The starting design is a 68-residue minibinder that lays two helices across a sheet of its target, the FMN-binding split barrel domain of a general stress protein from Bacteroidota. All structures and binding outcomes described here are computed from models of the complex, not measured.

Target sequence: MNTQTAQETQAQILKNKILELQSALFFSESSSIVKLPTHVISEVEIDEEEQIWFVIPKPVQHIDAFDKEIPAKLDFFRKGMDFFVKVTGTAYIIADREEIDYHPTLSAEMKERMKGERVIAMKVRMQDMELVDNSPKPTRNWFQASRSQLSSWFF

Starting design: MDEYEERLRAIAEYGDVAMDVSARRLRRNGNSPEALKEMFDLITEAMSDLVRALLELEEEERRRRERQ

Predicted complex (target, then binder):
């Protein structure tokens, strides 16, 4: 046991808040020629490696031109709730069906949804989470200090 | 309801939630310079996200119409 325990508990609280909200605005922050369009996400799952899994509709443009690692932001919200959560991280398009099929903790429903013809499967590796609620200060959890994530957004 | 309208509605709901939470925080935390700056930053960030989402939705719709 160590000083990590308090931060791990805070991270679990924030993950539970995300799961309570489910709905999010998804933004990509790529400096590549083509970026993923902004979308509304209705359902997410979070794995034990703190990756957020979801689907978006297939874009009209061909996806072969997208970067492998795409800077991303998710703004989680739900009508009637008195809080929202902002997440920044790195998005990946899941090309390997075995990664989905053999994932140890994703639900059967999410796995089936991710294999649909008209969607692309995505995961976001979380870098920074901020809970905004009625507390005097927003609550943050840092997988931050990732200089590369910040540099990616500014360059 | 089509995809465009569903997305527009969701973006508006985000705006409503962000503004409501920001207003509750201001009432609860008072009006010290630090609290006002924090509230301003939260609202600015939320509005920036909302505007970006709206602009990208409208751009996507414009491109879709040009293909038809």
């Amino acid at each position: 046991m160590n000083t990590q325990t308090a931060q791990e508990t805070q991270a679990q609280i924030l993950k539970n808040k995300i799961l309570e909200l489910q709905s999010a605005l998804f933004f990509s922050e790529s400096s590549s020629i083509v970026k993923l369009p902004t979308h509304v996400i209705s359902e997410v799952e979070i794995d034990e490696e703190e990756q957020i899994w979801f689907v978006i509709p297939k874009p009209v443009q061909h996806i072969d031109a997208f970067d492998k690692e795409i800077p991303a932001k998710l703004d989680f919200f739900r009508k009637g709730m008195d809080f929202f959560v902002k997440v920044t991280g790195t998005a990946y398009i899941i090309a390997d069906r075995e990664e989905i099929d053999y994932h140890p903790t994703l639900s059967a429903e999410m796995k089936e949804r991710m294999k649909g013809e008209r969607v692309i499967a995505m995961k976001v590796r979380m870098q920074d989470m901020e809970l905004v609620d009625n507390s005097p200060k927003p609550t943050r959890n840092w997988f931050q200090a990732s200089r590369s994530q910040l540099s990616s957004w500014f360059f | 309801m089509d995809e465009y309208e569903e997305r527009l509605r969701a973006i508006a709901e985000y705006g409503d939630v962000a503004m409501d939470v920001s207003a509750r925080r201001l009432r609860r935390n008072g009006n010290s310079p630090e609290a006002l700056k924090e509230m301003f930053d939260l609202i600015t960030e939320a509005m920036s996200d909302l505007v970006r989402a709206l602009l990208e939705l409208e751009e996507e719709e414009r491109r879709r119409r040009e293909r038809q």

Along the binder's first helix, Ala10, Glu13, Tyr14, Val17, Ala18 and Val21 cover a largely hydrophobic surface that includes the target's Leu25, Val40, Phe77 and Phe84. Arg7 and Arg25 flank this stretch, hydrogen-bonding to the target backbone at Thr38 and at Asp133 and Ser135, respectively. The second helix rests on the target's Phe27 and is more polar, with Glu45, Asp49 and Glu56 forming salt bridges to the target's Lys86, Lys73 and Lys35. This design is the first baseline.

R25V + R63Q is predicted to bind much more weakly. Valine cannot make the hydrogen bonds that Arg25 donates to the backbone of the target's Asp133 and Ser135, and it only leans on Asn134. Position 63 has no stable contact with either side chain, so the lost hydrogen bonds are the likelier cause.

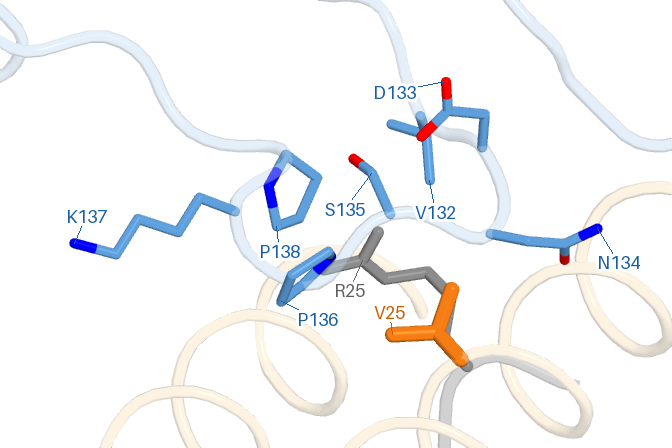
R25V beside the target's Asp133, Asn134 and Ser135, with the old side chain in gray, the new one in orange and target residues in blue. In every panel, a dashed line is a polar contact in that particular model; a bond that most other predictions lack is treated as absent in the text.

E13D is expected to enhance affinity and becomes the baseline. Aspartate touches the same target residues as glutamate, Phe77 and Lys79, while elsewhere the binder's Arg24 reaches Asn134 and its Glu45 reaches Phe155. A shorter, less flexible acid may sit more comfortably beside the lysine, but the local contacts do not explain the gain.

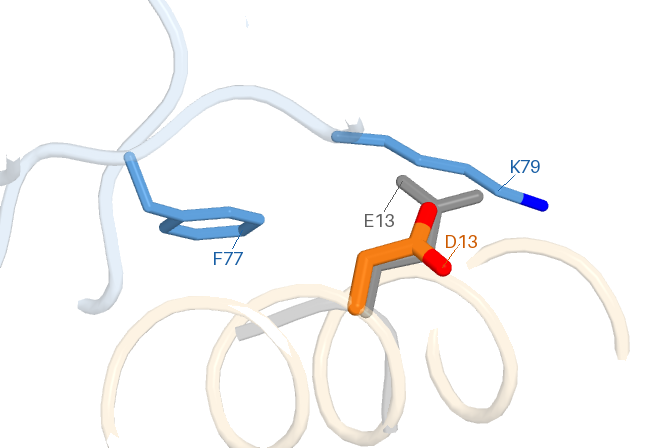
E13D with the target's Phe77 and Lys79.

With E56D, predicted binding is essentially unchanged, and the substitution is not kept. The shorter acid gives up the salt bridge to the target's Lys35 and the hydrogen bond to the backbone of Thr38, yet still packs against that threonine and bonds to its side chain. The salt bridge therefore looks dispensable.

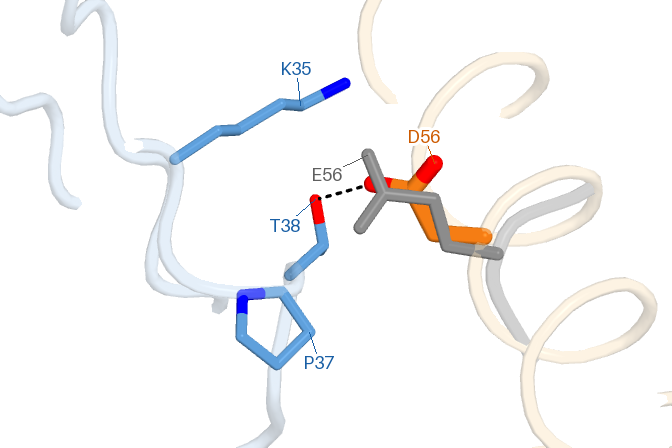
E56D with the target's Lys35, Pro37 and Thr38.

D13W + R25Y ranks far worse than the baseline. Tryptophan keeps contact with the target's Lys79 but loses Phe77 and removes the negative charge. Tyrosine rests on Asn134 without the backbone hydrogen bond to Asp133, and the binder's Val17 and Ala18 both come away from Phe84. Either bulky ring could be disturbing how the first helix sits.

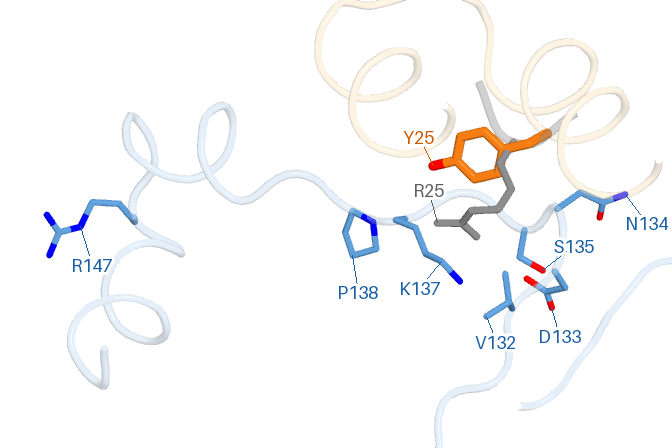
R25Y with the target's Asp133, Asn134 and Ser135.

A10F + R25H is expected to reduce affinity. Where alanine touches only the target's Val40, phenylalanine spreads over Ser23, Ala24, Leu25 and Phe77 as well. Histidine, however, trades the hydrogen bond to Asp133 for packing on Asn134, as valine and tyrosine do. The added hydrophobic contact may fail to repay that loss, or the ring may itself crowd the interface.

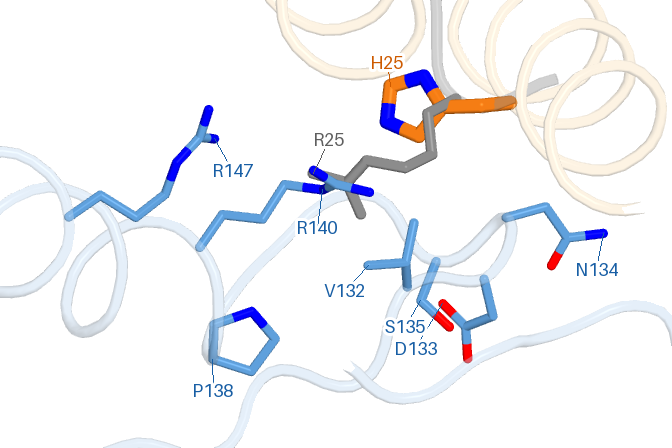
R25H with the target's Asp133, Asn134 and Ser135.

For A10L + E60D, predicted binding is sharply reduced. Leucine finds no partner beyond the target's Val40, and the binder's Arg7 loses its own contact with that valine. Aspartate at 60 gives up only a glancing contact with Pro37 and Thr38. Crowding at position 10 is plausible, though these small contact changes hardly account for so large a drop.

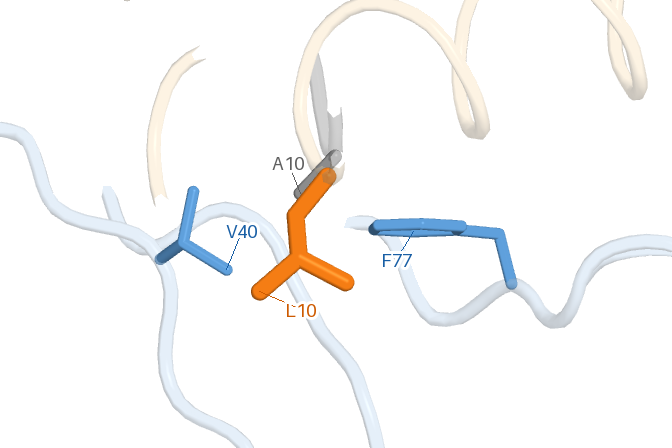
A10L with the target's Val40 and Phe77.

D49N + E56D ranks about level with the baseline, which stays. Asp49 pairs with the target's Lys73 but also lies near the like-charged Asp75; asparagine hydrogen-bonds to both and still packs on Phe27. Losing an attraction and a repulsion together may be an even trade. Asp56 again lacks the Lys35 salt bridge while remaining bonded to Thr38.

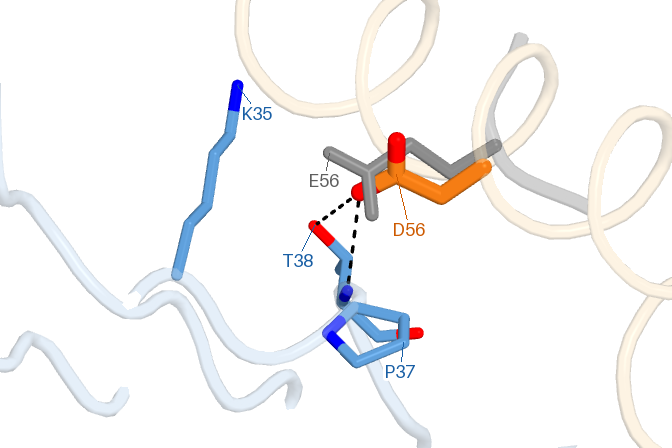
E56D, in the variant that also carries D49N, with the target's Lys35, Pro37 and Thr38.

Y14E + E45D is expected to reduce affinity severely. Tyr14 lies across the target's Leu25 and Phe77 and hydrogen-bonds to Asp75. Glutamate loses Leu25 and that bond, and puts a negative charge beside the aspartate, which is probably costly in a partly buried site. Shortening residue 45 may add to the penalty, since it keeps the salt bridge to Lys86 but loses Lys73 and Phe155.

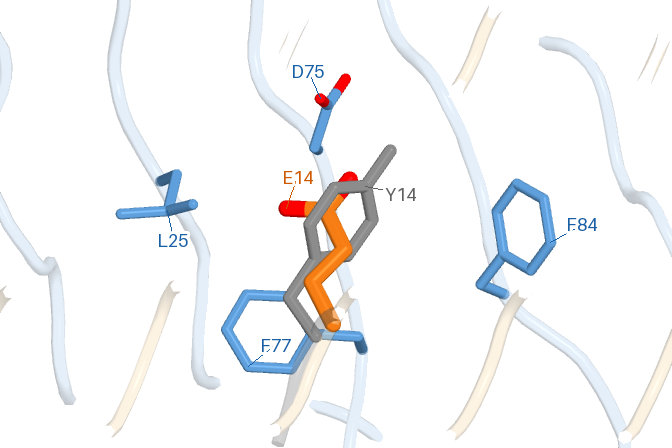
Y14E with the target's Leu25, Asp75, Phe77 and Phe84.

The D49V + A53N variant is predicted to bind more weakly. Valine still packs on the target's Phe27 but, unlike aspartate or asparagine, offers nothing polar to Lys73 or Asp75. At 53, alanine's contact with Phe27 gives way to an amide against the hydrophobic Leu25. Both look like chemical mismatches, and their effects cannot be separated.

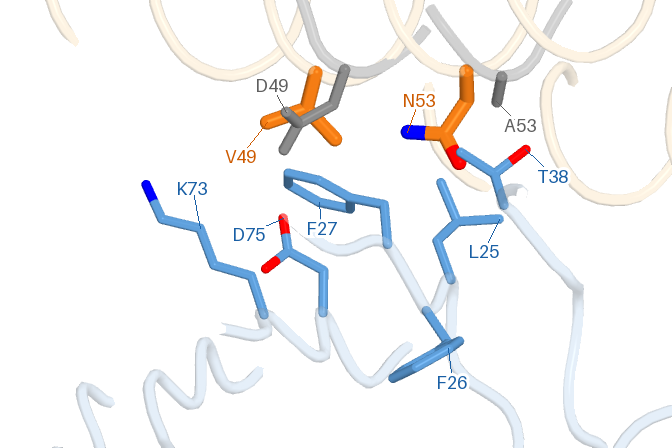
D49V and A53N with the target's Leu25, Phe27, Lys73 and Asp75.

Predicted binding falls steeply with R7K + E56L. Lysine keeps contact with the target's Val40 but loses His39 and the hydrogen bond to the Thr38 backbone. Leucine packs on Thr38 with neither hydrogen bonds nor the Lys35 salt bridge. Since aspartate at 56 does without that bridge, the likelier problem is that both polar partners of Thr38 disappear at once.

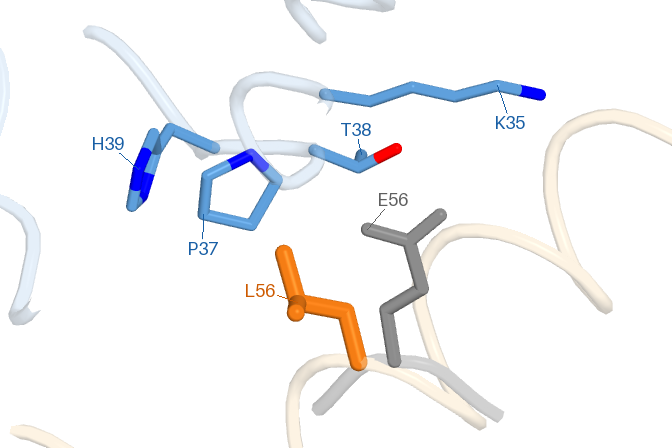
E56L with the target's Lys35, Pro37, Thr38 and His39.

A18K + R25N leaves predicted binding about where it was and is not carried forward. Lysine retains alanine's contact with the target's Phe84 and adds a salt bridge to Asp75, although the neighboring Val17 shifts from Phe84 to Phe77. Asparagine hydrogen-bonds to the backbone of Asp133 and Ser135, which suggests that this loop needs a well-placed donor more than it needs arginine's charge.

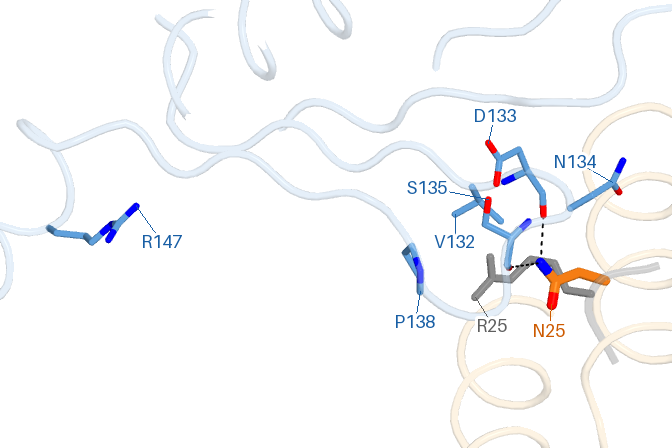
R25N with the target's Asp133, Asn134 and Ser135.

A10G + R28Y ranks worse. Without alanine's methyl group, position 10 only grazes the target's Val40 and Phe77, and glycine also tends to destabilize a helix. Tyrosine packs on Asn134 in place of arginine's hydrogen bond to its backbone, though the binder's Asn29 picks up such a bond. That compensation points tentatively to the glycine as the greater liability.

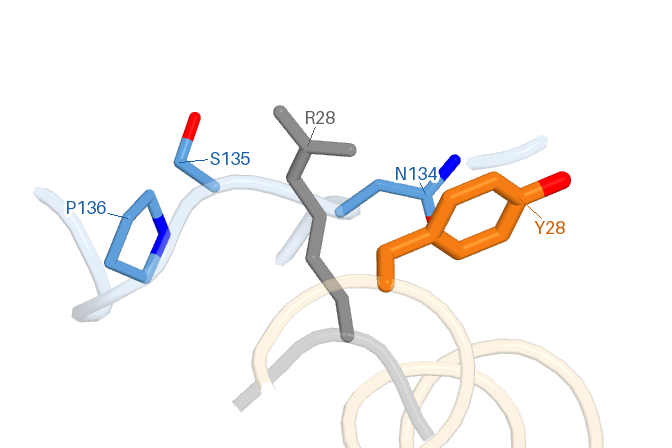
R28Y with the target's Asn134, Ser135 and Pro136.

A18V + L50V is predicted to bind more tightly, and both substitutions join E13D in the new baseline. Valine at 18 meets the target's Phe84, as alanine does, but offers the ring more hydrophobic surface. Position 50 has no stable target contact before or after, so any effect there is presumably indirect, perhaps through packing between the helices. Better filling against Phe84 is an attractive explanation, but the pair does not isolate it.

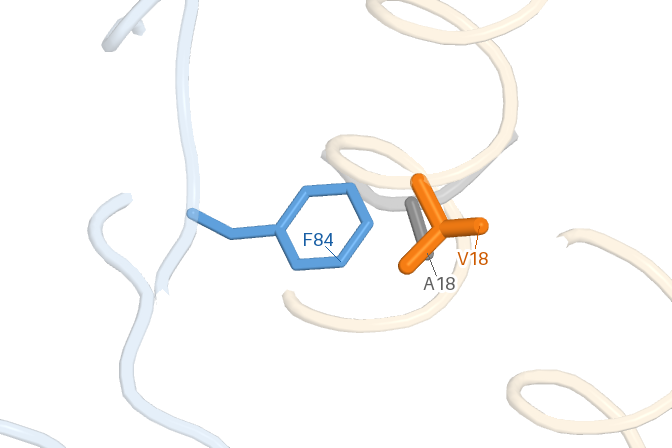
A18V with the target's Phe84.

R7D + D49N makes no appreciable difference to predicted binding, so the baseline holds. Aspartate at 7 stays on the target's Val40 but loses His39 and the bond to the Thr38 backbone. Asn49 keeps Phe27 and replaces the Lys73 salt bridge with a hydrogen bond to Asp75. Arg7 thus seems replaceable when Glu56 still holds Thr38, although new contacts between the binder's Glu60 and the target's Val60 may compensate.

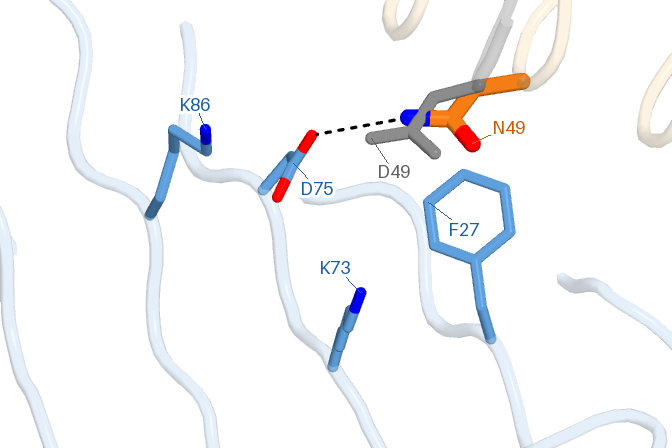
D49N with the target's Phe27, Lys73, Asp75 and Lys86.

R63E ranks about the same and is not adopted. Neither side chain has a lasting contact with the target, so even a charge reversal passes unnoticed. This supports the reading that R25V is behind the predicted loss in R25V + R63Q.

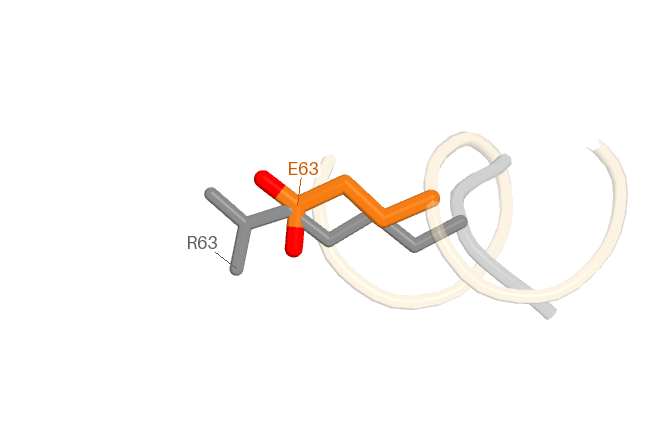
R63E, with no target residue near enough to be drawn.

With D13M + R67E, predicted binding is reduced. In the current baseline, Asp13 forms a salt bridge with the target's Lys79; methionine preserves the packing on Phe77 and Lys79 but cannot pair with the charge. Glutamate at 67 loses only a faint contact with the target's Val60. The missing acid is the more obvious suspect, consistent with the tryptophan variant.

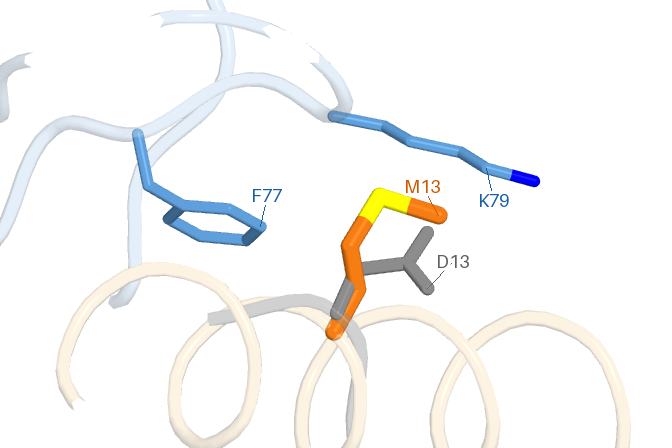
D13M with the target's Phe77 and Lys79.

R25N + E38A is expected to leave affinity roughly unchanged, and neither substitution is kept. Asparagine loses arginine's hydrogen bond to the target's Ser135 but preserves the one to the Asp133 backbone, again the feature shared by the tolerated residues at 25. The binder's position 38 has no consistent target contact as either glutamate or alanine.

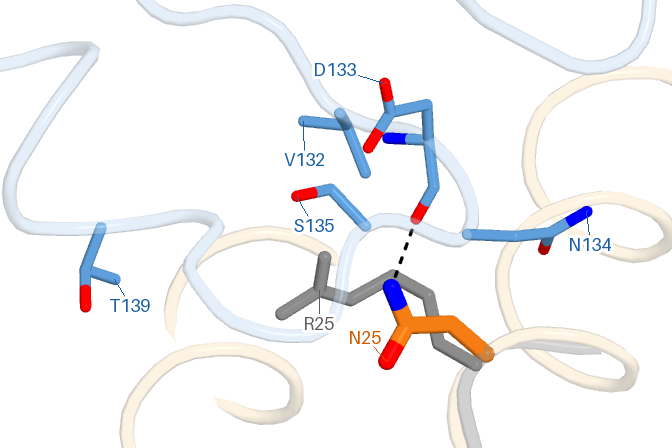
R25N, in the variant that also carries E38A, with the target's Asp133, Asn134 and Ser135.

D16F + V18T ranks below the baseline. Threonine has valine's shape and still touches the target's Phe84, but it swaps a methyl for a hydroxyl, a less natural partner for the ring. Nearby, the binder's Val17 loses Phe84 and its Val21 loses Asp133. Position 16 has no stable target contact either way, so phenylalanine adds hydrophobic bulk with no evident return. Either substitution could contribute.

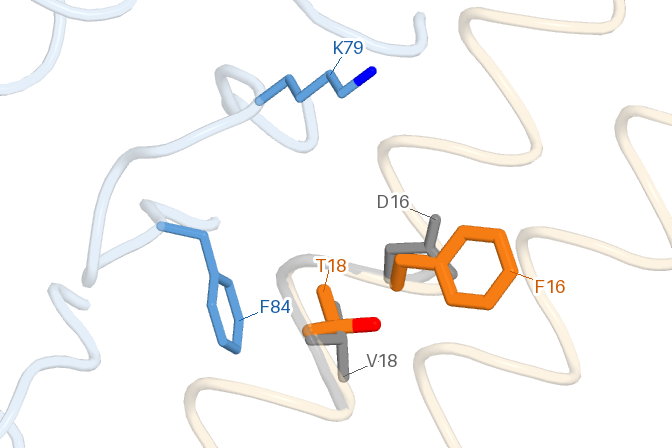
V18T and D16F with the target's Lys79 and Phe84.

The best design overall carries E13D + A18V + L50V. It ranks better than the starting design, and its interface is modeled with confidence.

Final design: MDEYEERLRAIADYGDVVMDVSARRLRRNGNSPEALKEMFDLITEAMSDVVRALLELEEEERRRRERQ

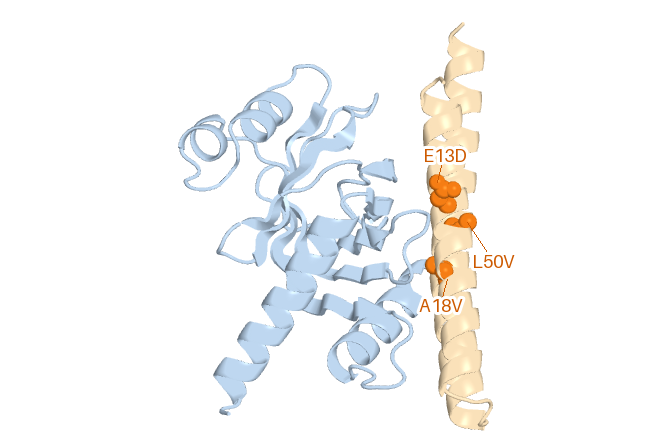
The final complex, with the target in pale blue, the binder in pale orange and the side chains changed by E13D, A18V and L50V as orange spheres.

Against this target, the predictions favor a hydrophobic face on the binder's first helix, held by polar contacts at its edges. Tyr14 covers the target's Leu25 and Phe77 while offering a hydroxyl toward Asp75, and valines at 17, 18 and 21 gather around Phe84. Position 10 does best as alanine against Val40, although the larger and smaller alternatives all come with a second substitution. Position 13 prefers a short acid beside Lys79. Position 25 needs a donor that reaches the Asp133 backbone, which either arginine or asparagine supplies.

On the second helix, the predictions favor keeping Glu45 by the target's Lys86 and Ala53 on Phe27, with aspartate or asparagine at 49 near Lys73 and Asp75, and an acid of either length at 56 to hydrogen-bond with Thr38. Arg7 and the charge at 63 appear more negotiable. The changes to avoid, judging mostly from paired substitutions, are an acid at 14, a hydroxyl at 18, large nonpolar residues at 13, and side chains at 25, 49 or 56 that merely touch the target while giving up their polar bonds.